Client: How does a nanobody grip a site made mostly of β-strands, where greasy side chains lie among small polar ones and arginines? My target is a BIG2 domain-containing protein from the Bacteroidota/Chlorobiota group.

Target sequence: MKIEMLLLTVISLFALSCSTEPEPRAHIAVFPTTMTLKVGTSRPASAIVRDYKGIAPTIVWFSRGGAVALFPVSGTLVTVTGRQVGVDAARATVSSYTVDDGFLTVTVTR

Starting nanobody: EVQLVESGGGLVQAGGSLRLSCVASGINVGSSLLAWYRQPPGNERDWVATIYGRRILYADSVKGRFTVSRDNAKNTLYLQMNSLEPEDTATYYCWDFEYEIWGQGTLVTVSS

The two are predicted to dock like this:
Amino acid sequence: MKIEMLLLTVISLFALSCSTEPEPRAHIAVFPTTMTLKVGTSRPASAIVRDYKGIAPTIVWFSRGGAVALFPVSGTLVTVTGRQVGVDAARATVSSYTVDDGFLTVTVTR
Amino acid sequence: EVQLVESGGGLVQAGGSLRLSCVASGINVGSSLLAWYRQPPGNERDWVATIYGRRILYADSVKGRFTVSRDNAKNTLYLQMNSLEPEDTATYYCWDFEYEIWGQGTLVTVSS
């Protein structure tokens, strides 16, 4: 077996392996991904759609836990306000189900 | 290539003022989501201010003392810091949201 034939075989295997990986799903990147707030204080959070073909839909923010308030509820930049002690999540989403949601965990302290 | 370069840090007495600059390349400061963060010695980076379009947000600890502005012609973001306190001692960083790029930082030391 010649060294040249071994090199060609290895290169071909790497090329085939790369072609079997699924394409990245479109998703929402959130910054920060965690934050701590005192009740009555605020910090910004931001989100952007990654790996989306074309013009990304507008981001909408939701919170269900009641510990935070979010304003405005749409767009890249949101203000997060601590309302009561607890742990909550702010969820960033778009109307397309092909885009994975982004999440921010908020801890509100006294 | 996106780059952010901070400058203007130094030693200043309490009650003094400094102006920090963040010169950007590869992005347009007029349309970018940009922020100032600071890292006090031995602590984590903490948010100072954010600018995006006409929205400017400040941390409660700096409201009324710090002002963010930008010069689109020089592609530069500024932080005017007035009434400085020893608690403002930190390395100050400029940050771009879209590219997730930090500058190298500029050290501000406020002596009592």
């Amino acid at each position: 077996m010649k060294i040249e034939m071994l090199l060609l075989t290895v290169i071909s295997l790497f090329a085939l392996s790369c072609s079997t990986e699924p394409e990245p799903r479109a998703h929402i990147a959130v910054f920060p991904t965690t934050m701590t707030l005192k009740v009555g204080t605020s910090r910004p959070a931001s989100a952007i759609v990654r790996d989306y073909k074309g013009i990304a839909p507008t981001i909408v923010w939701f919170s269900r836990g009641g510990a935070v308030a979010l304003f405005p509820v749409s767009g890249t930049l949101v203000t997060v306000t601590g309302r009561q002690v607890g742990v909550d999540a702010a969820r960033a989403t778009v109307s397309s189900y092909t885009v994975d949601d982004g999440f921010l965990t908020v801890t509100v302290t006294r | 290539e996106v780059q952010l370069v901070e400058s203007g840090g130094g030693l200043v007495q309490a009650g003094g003022s400094l102006r920090l600059s963040c010169v950007a390349s590869g992005i347009n400061v007029g349309s970018s989501l940009l922020a100032w963060y600071r890292q006090p010695p031995g602590n984590e980076r903490d948010w100072v201010a954010t600018i995006y379009g006409r929205r400017i947000l400040y941390a409660d600890s700096v409201k009324g003392r710090f002002t963010v502005s930008r010069d689109n012609a020089k592609n530069t973001l500024y932080l005017q810091m007035n009434s400085l306190e020893p608690e403002d001692t930190a390395t100050y960083y400029c940050w771009d949201f879209e590219y997730e790029i930090w500058g190298q930082g500029t050290l501000v030391t406020v002596s009592s």

Consultant: It has to cover the nonpolar patches while giving buried polar groups a partner. Every binding effect here is inferred from computed models of the complex, and neither structures nor outcomes are measured. Numbering is sequential along each chain, with no antibody scheme.

At the start, the binder's L33 in CDR1 and T50, Y52, R55 and L57 in CDR2 surround target L77. Binder Y37, W95 and F97 meet target F31, and W47 lies against target R43 and P44. Binder D46 and E100 form salt bridges with target R43 and R50, respectively. Each candidate is compared with the template, the best design so far.

Client: What does Y52→F do in CDR2?

Consultant: It is predicted to bind far more weakly, with no reliable placement on the target. The tyrosine rests against target T76 and L77. Only its hydroxyl is removed, and those contacts don't explain so large a loss.

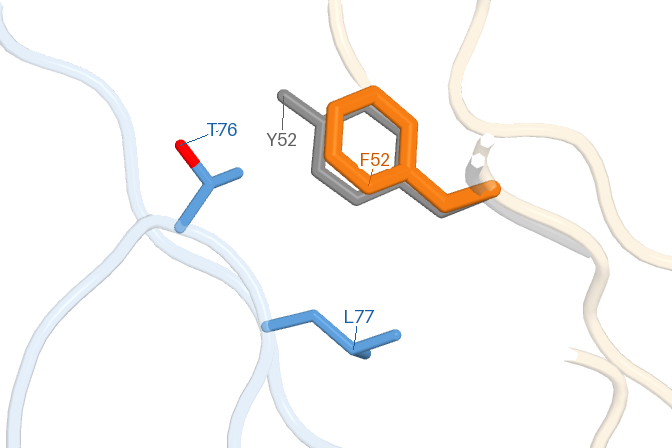
Y52→F overlaid on the template's pose near target T76 and L77, with the old side chain gray, the new one orange and the target blue. Here and below, any dashes link polar atoms that lie close in one sampled model; a bond that most other predictions lack is treated as absent in the text.

Client: And L57→Y, in the same loop?

Consultant: The modelled interaction gets much weaker, and the pose is uncertain. Leucine makes a nonpolar contact with target L77, where a broad, rigid ring may not fit.

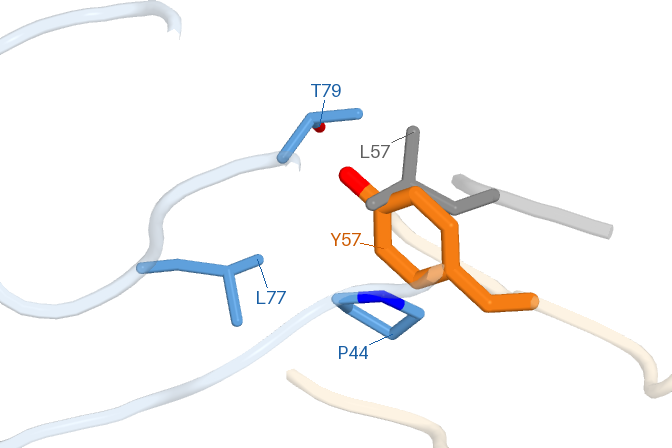
L57→Y with target P44, L77 and T79.

Client: How about L57→R?

Consultant: This is expected to reduce affinity sharply, with no dependable pose. A positive charge is probably a poor neighbour for target L77, especially with target R43 nearby.

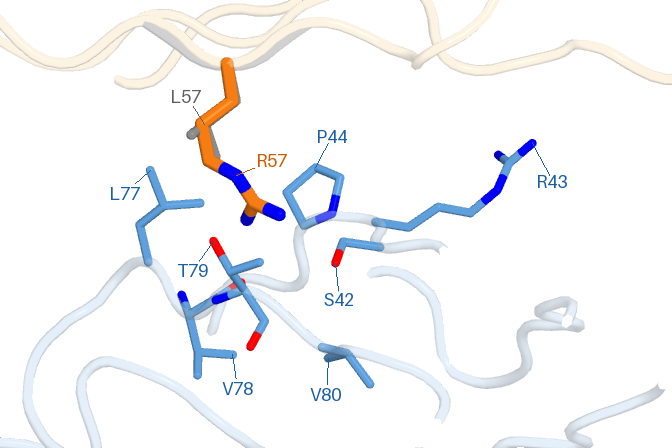
L57→R overlaid on the template's pose near target R43, P44, L77 and T79.

Client: What about R55→F, also in CDR2?

Consultant: That candidate is predicted to bind more weakly. Arginine lies against target L77 and hydrogen-bonds to its backbone. Phenylalanine cannot make that bond and settles on target V73 and S74, while binder L33 and Y52 also lose L77. The new contacts apparently don't compensate.

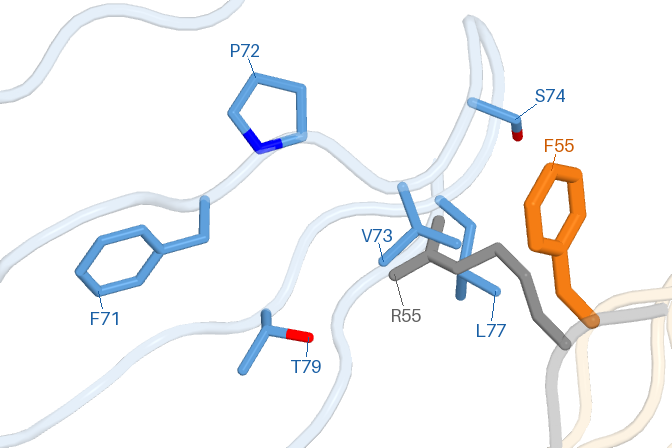
R55→F with target V73, S74 and L77.

Client: In CDR3, what comes of F97→E?

Consultant: Predicted binding falls steeply, and no convincing complex emerges. The ring spans target F31, S46, A47, I48 and T76, a largely nonpolar surface where burying a carboxylate is likely costly.

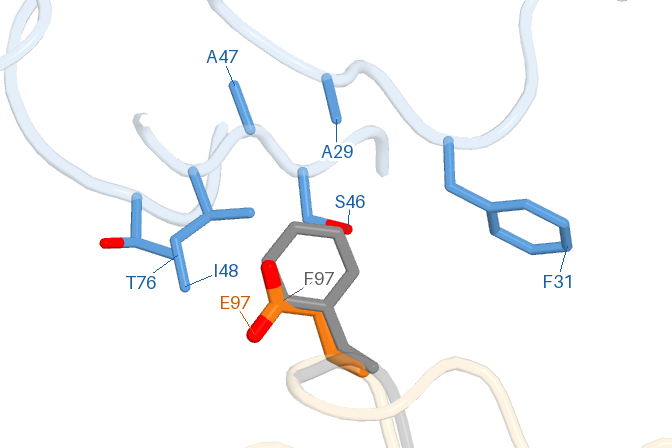
F97→E overlaid on the template's pose near target F31, S46, A47, I48 and T76.

Client: Take Y52→E, R55→H and F97→V together.

Consultant: They are expected to reduce affinity greatly, leaving the pose unsettled. Two rings that touch the target go, along with the arginine that bonds to target L77. No single mutation can be blamed.

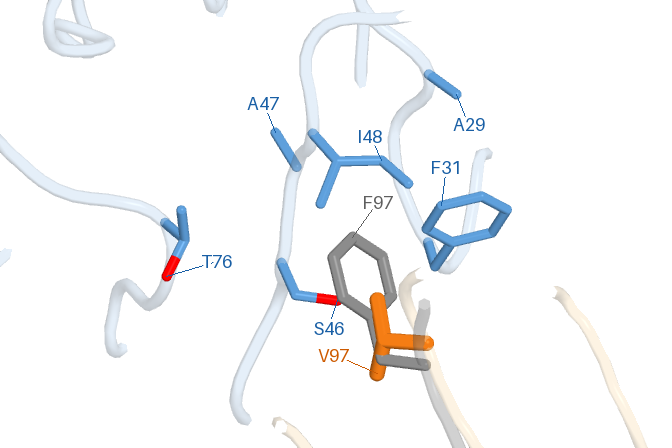
F97→V with target F31, S46, I48 and T76.

Client: How does L57→M fare?

Consultant: Predicted affinity is about unchanged, so the template keeps leucine. Methionine trades target L77 for R43, P44 and T79. A flexible, uncharged chain seems acceptable here where a ring or a charge is not.

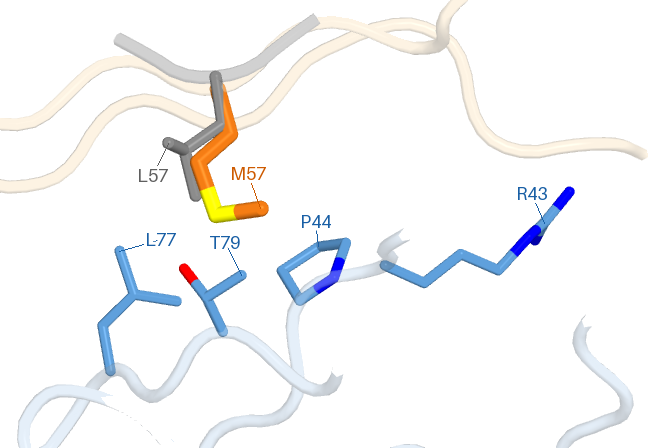
L57→M with target R43, P44, L77 and T79.

Client: And L33→E in CDR1?

Consultant: The modelled interaction becomes far weaker, with no trustworthy pose. Leucine touches target L77, and glutamate plausibly spoils that hydrophobic pairing.

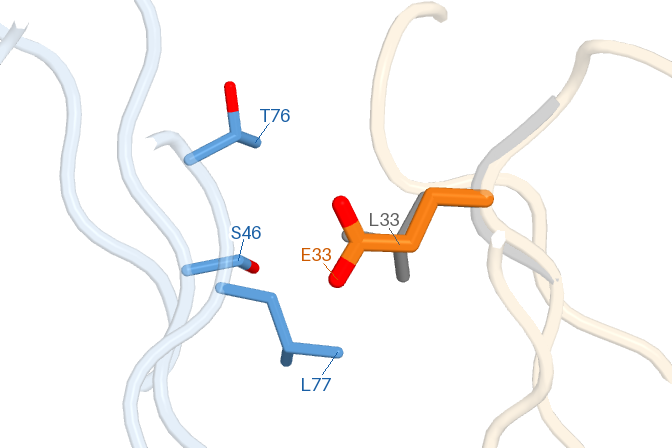
L33→E overlaid on the template's pose near target S46, T76 and L77.

Client: What does Y99→N do in CDR3?

Consultant: It is expected to enhance affinity, and it joins the template. Neither residue touches the target consistently, so contacts don't explain the gain. An effect on loop shape is possible.

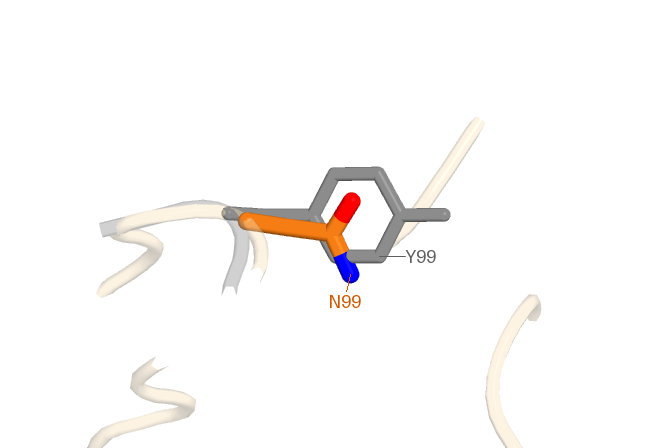
Y99→N, with no target residue close enough to draw.

Client: What happens with Y52→R?

Consultant: The candidate is predicted to bind much more weakly, and its placement is doubtful. A charged chain may be a poor substitute for the ring against target T76 and L77.

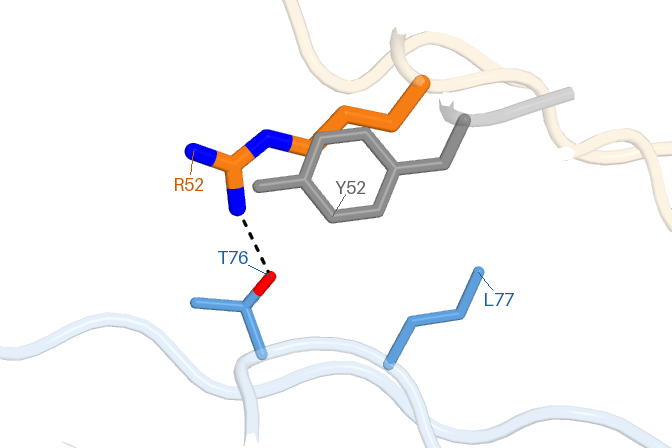
Y52→R with target T76 and L77.

Client: And L33→H?

Consultant: Expect a large drop in affinity. Histidine touches and hydrogen-bonds to target S46 but gives up L77. The new bond apparently cannot make up for leucine's fit.

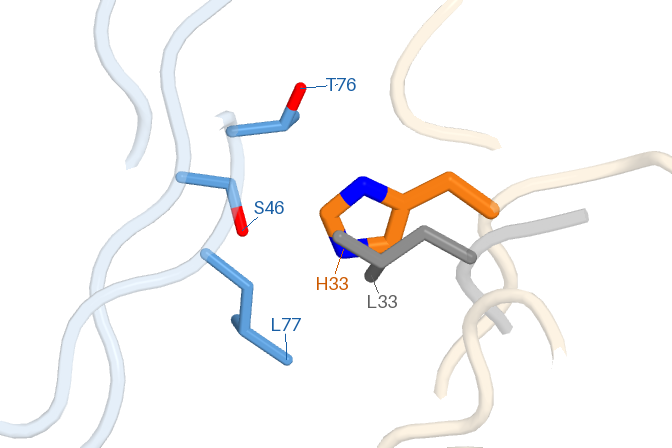
L33→H with target S46, T76 and L77.

Client: How about F97→H?

Consultant: The modelled interaction gets stronger, and this becomes the template. Histidine keeps contact with target S46, A47, I48 and T76, adding hydrogen bonds to S46 and the A47 backbone. It leaves target F31, which framework W102 of the binder now meets. A ring that also satisfies polar groups seems to suit this mixed surface.

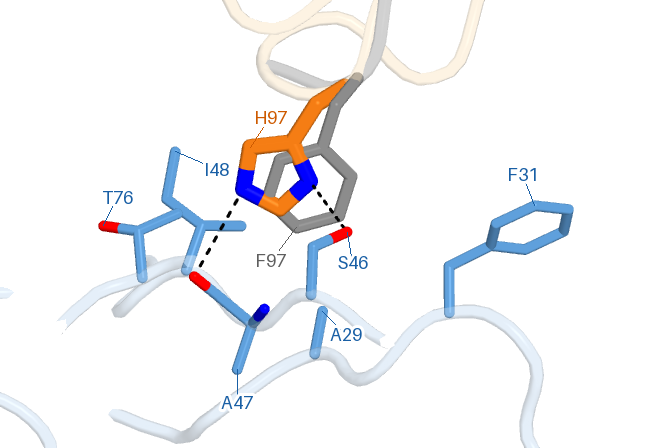
F97→H with target F31, S46, A47, I48 and T76.

Client: Next door, what about E98→M?

Consultant: That is expected to reduce affinity. Both residues touch target I48 and bond through their backbone to R50. Binder H97 shifts, gaining target F31 and a backbone bond to R50 but losing T76 and its bond to A47. The shift or the lost charge near R50 might be responsible.

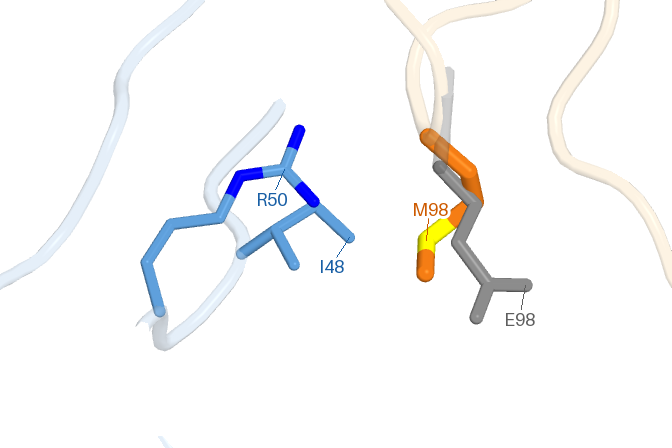
E98→M with target I48 and R50.

Client: Consider R55→W, L57→H and H97→S together.

Consultant: The combination is predicted to bind far more weakly, without a credible pose. It removes the arginine bonded to target L77, a leucine only grazing that area, and the ring on target S46, A47 and I48. Their effects can't be separated.

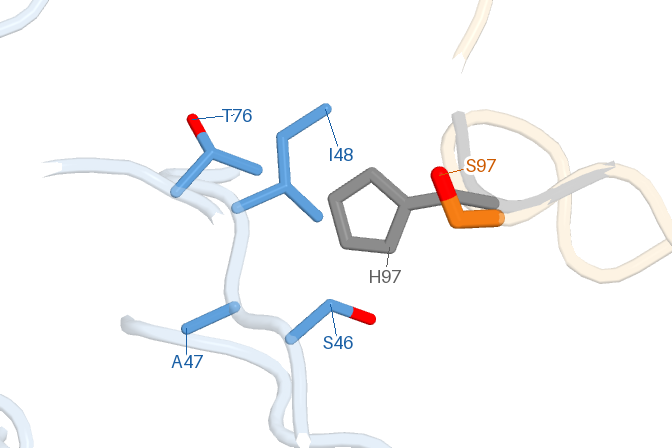
H97→S overlaid on the template's pose near target S46, A47, I48 and T76.

Client: And Y52→M, R55→I and E98→F?

Consultant: This candidate is predicted to bind more tightly, and all three carry forward. M52 only brushes target S74 and T76, where tyrosine covered T76 and L77. I55 leaves target P72 and L77 for V73. F98 keeps the I48 contact and the backbone bond to R50.

Binder L57 now rests on target P44, while H97 exchanges target A47 and I48 for F31 and a backbone bond to R50. Better nonpolar matching may help, but no one mutation earns the credit.

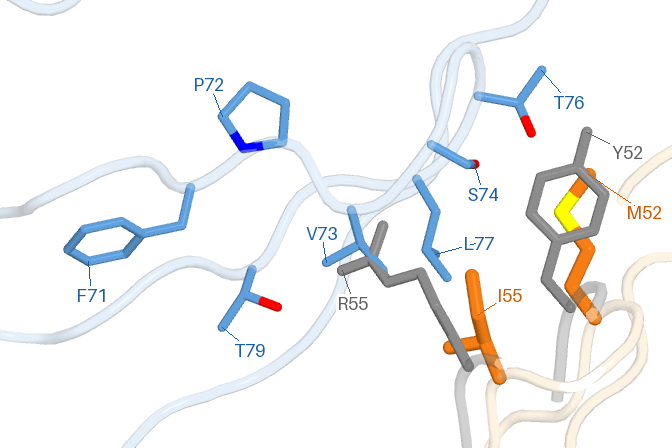
R55→I and Y52→M with target P72, V73, S74, T76 and L77.

Client: What follows from M52→L, I55→R and H97→R?

Consultant: The modelled interaction weakens greatly, and the pose is unreliable. Isoleucine on target V73 and histidine on F31 and S46 both give way to long cations, which may fit poorly. The leucine's share is unknown.

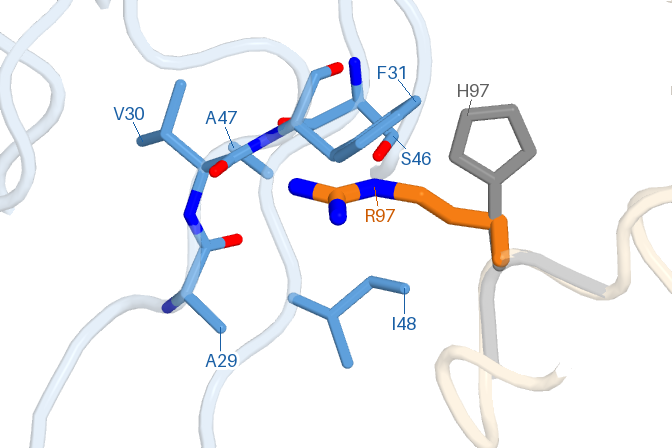
H97→R overlaid on the template's pose near target F31, S46 and I48.

Client: And S32→A in CDR1, with I55→R and H97→R?

Consultant: Again the predicted loss of affinity is large and the pose uncertain. Binder S32 has no lasting target contact. Suspicion falls on the arginines shared with the previous candidate, though neither is isolated.

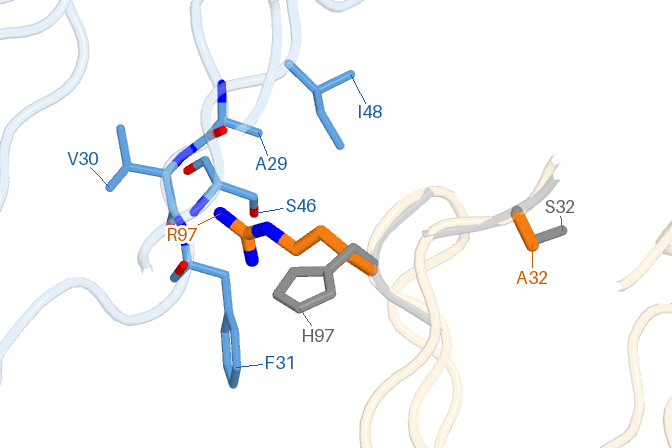
H97→R and S32→A overlaid on the template's pose near target F31, S46 and I48.

Client: What does E100→D do in CDR3?

Consultant: It is expected to reduce affinity substantially. Glutamate forms a salt bridge with target R50, which aspartate, one carbon shorter, hardly reaches. Binder H97 also slips from target F31 to A47 and I48. Reach seems to matter as well as charge.

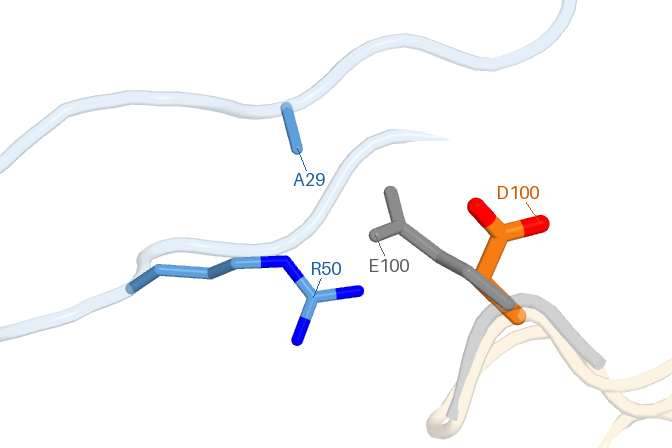
E100→D with target A29 and R50.

Client: And L33→I?

Consultant: Much weaker binding is predicted. Leucine lightly touches target S46, T76 and L77, while isoleucine grazes only T76. Binder M52 gains target L77, but H97 loses its backbone bond to R50. Branching nearer the backbone may disturb the neighbouring loops.

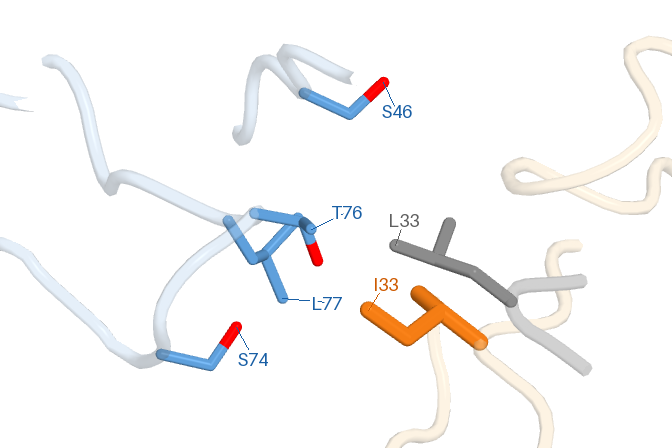
L33→I with target S46, T76 and L77.

Client: Which design comes out best overall?

Consultant: The one carrying Y52→M, R55→I, F97→H, E98→F and Y99→N. It is predicted to bind far more tightly than the start, with a confidently modelled interface.

Final nanobody: EVQLVESGGGLVQAGGSLRLSCVASGINVGSSLLAWYRQPPGNERDWVATIMGRIILYADSVKGRFTVSRDNAKNTLYLQMNSLEPEDTATYYCWDHFNEIWGQGTLVTVSS

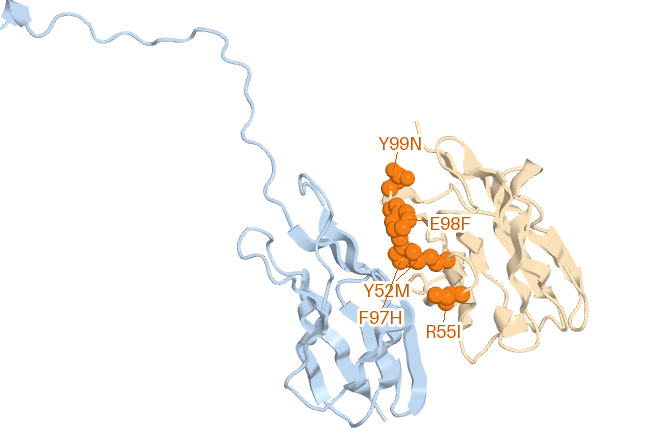
The whole final complex, target pale blue and binder pale orange, with side chains that differ from the start as orange spheres.

Client: So what does this target want from a binder?

Consultant: The predictions favor aromatic cover for target F31, from binder Y37, W95, H97 and W102, and for target R43 and P44, from W47. They favor acids facing the target's arginines: D46 for R43, and full-length E100 for R50. Binder position 97 does best with histidine, a ring that can hydrogen-bond to target S46.

Binder T50 covers target L77, position 33 prefers leucine, and 57 accepts leucine or methionine. M52, I55 and F98 are supported only as a set, the last two meeting target V73 and I48. Asparagine is preferred to tyrosine at 99, for unclear reasons.

The predictions argue against charges at binder positions 33, 52, 57 and 97, and against tyrosine at 57. Even conservative swaps need caution, since Y52→F, L33→I and E100→D each bring a large computed loss.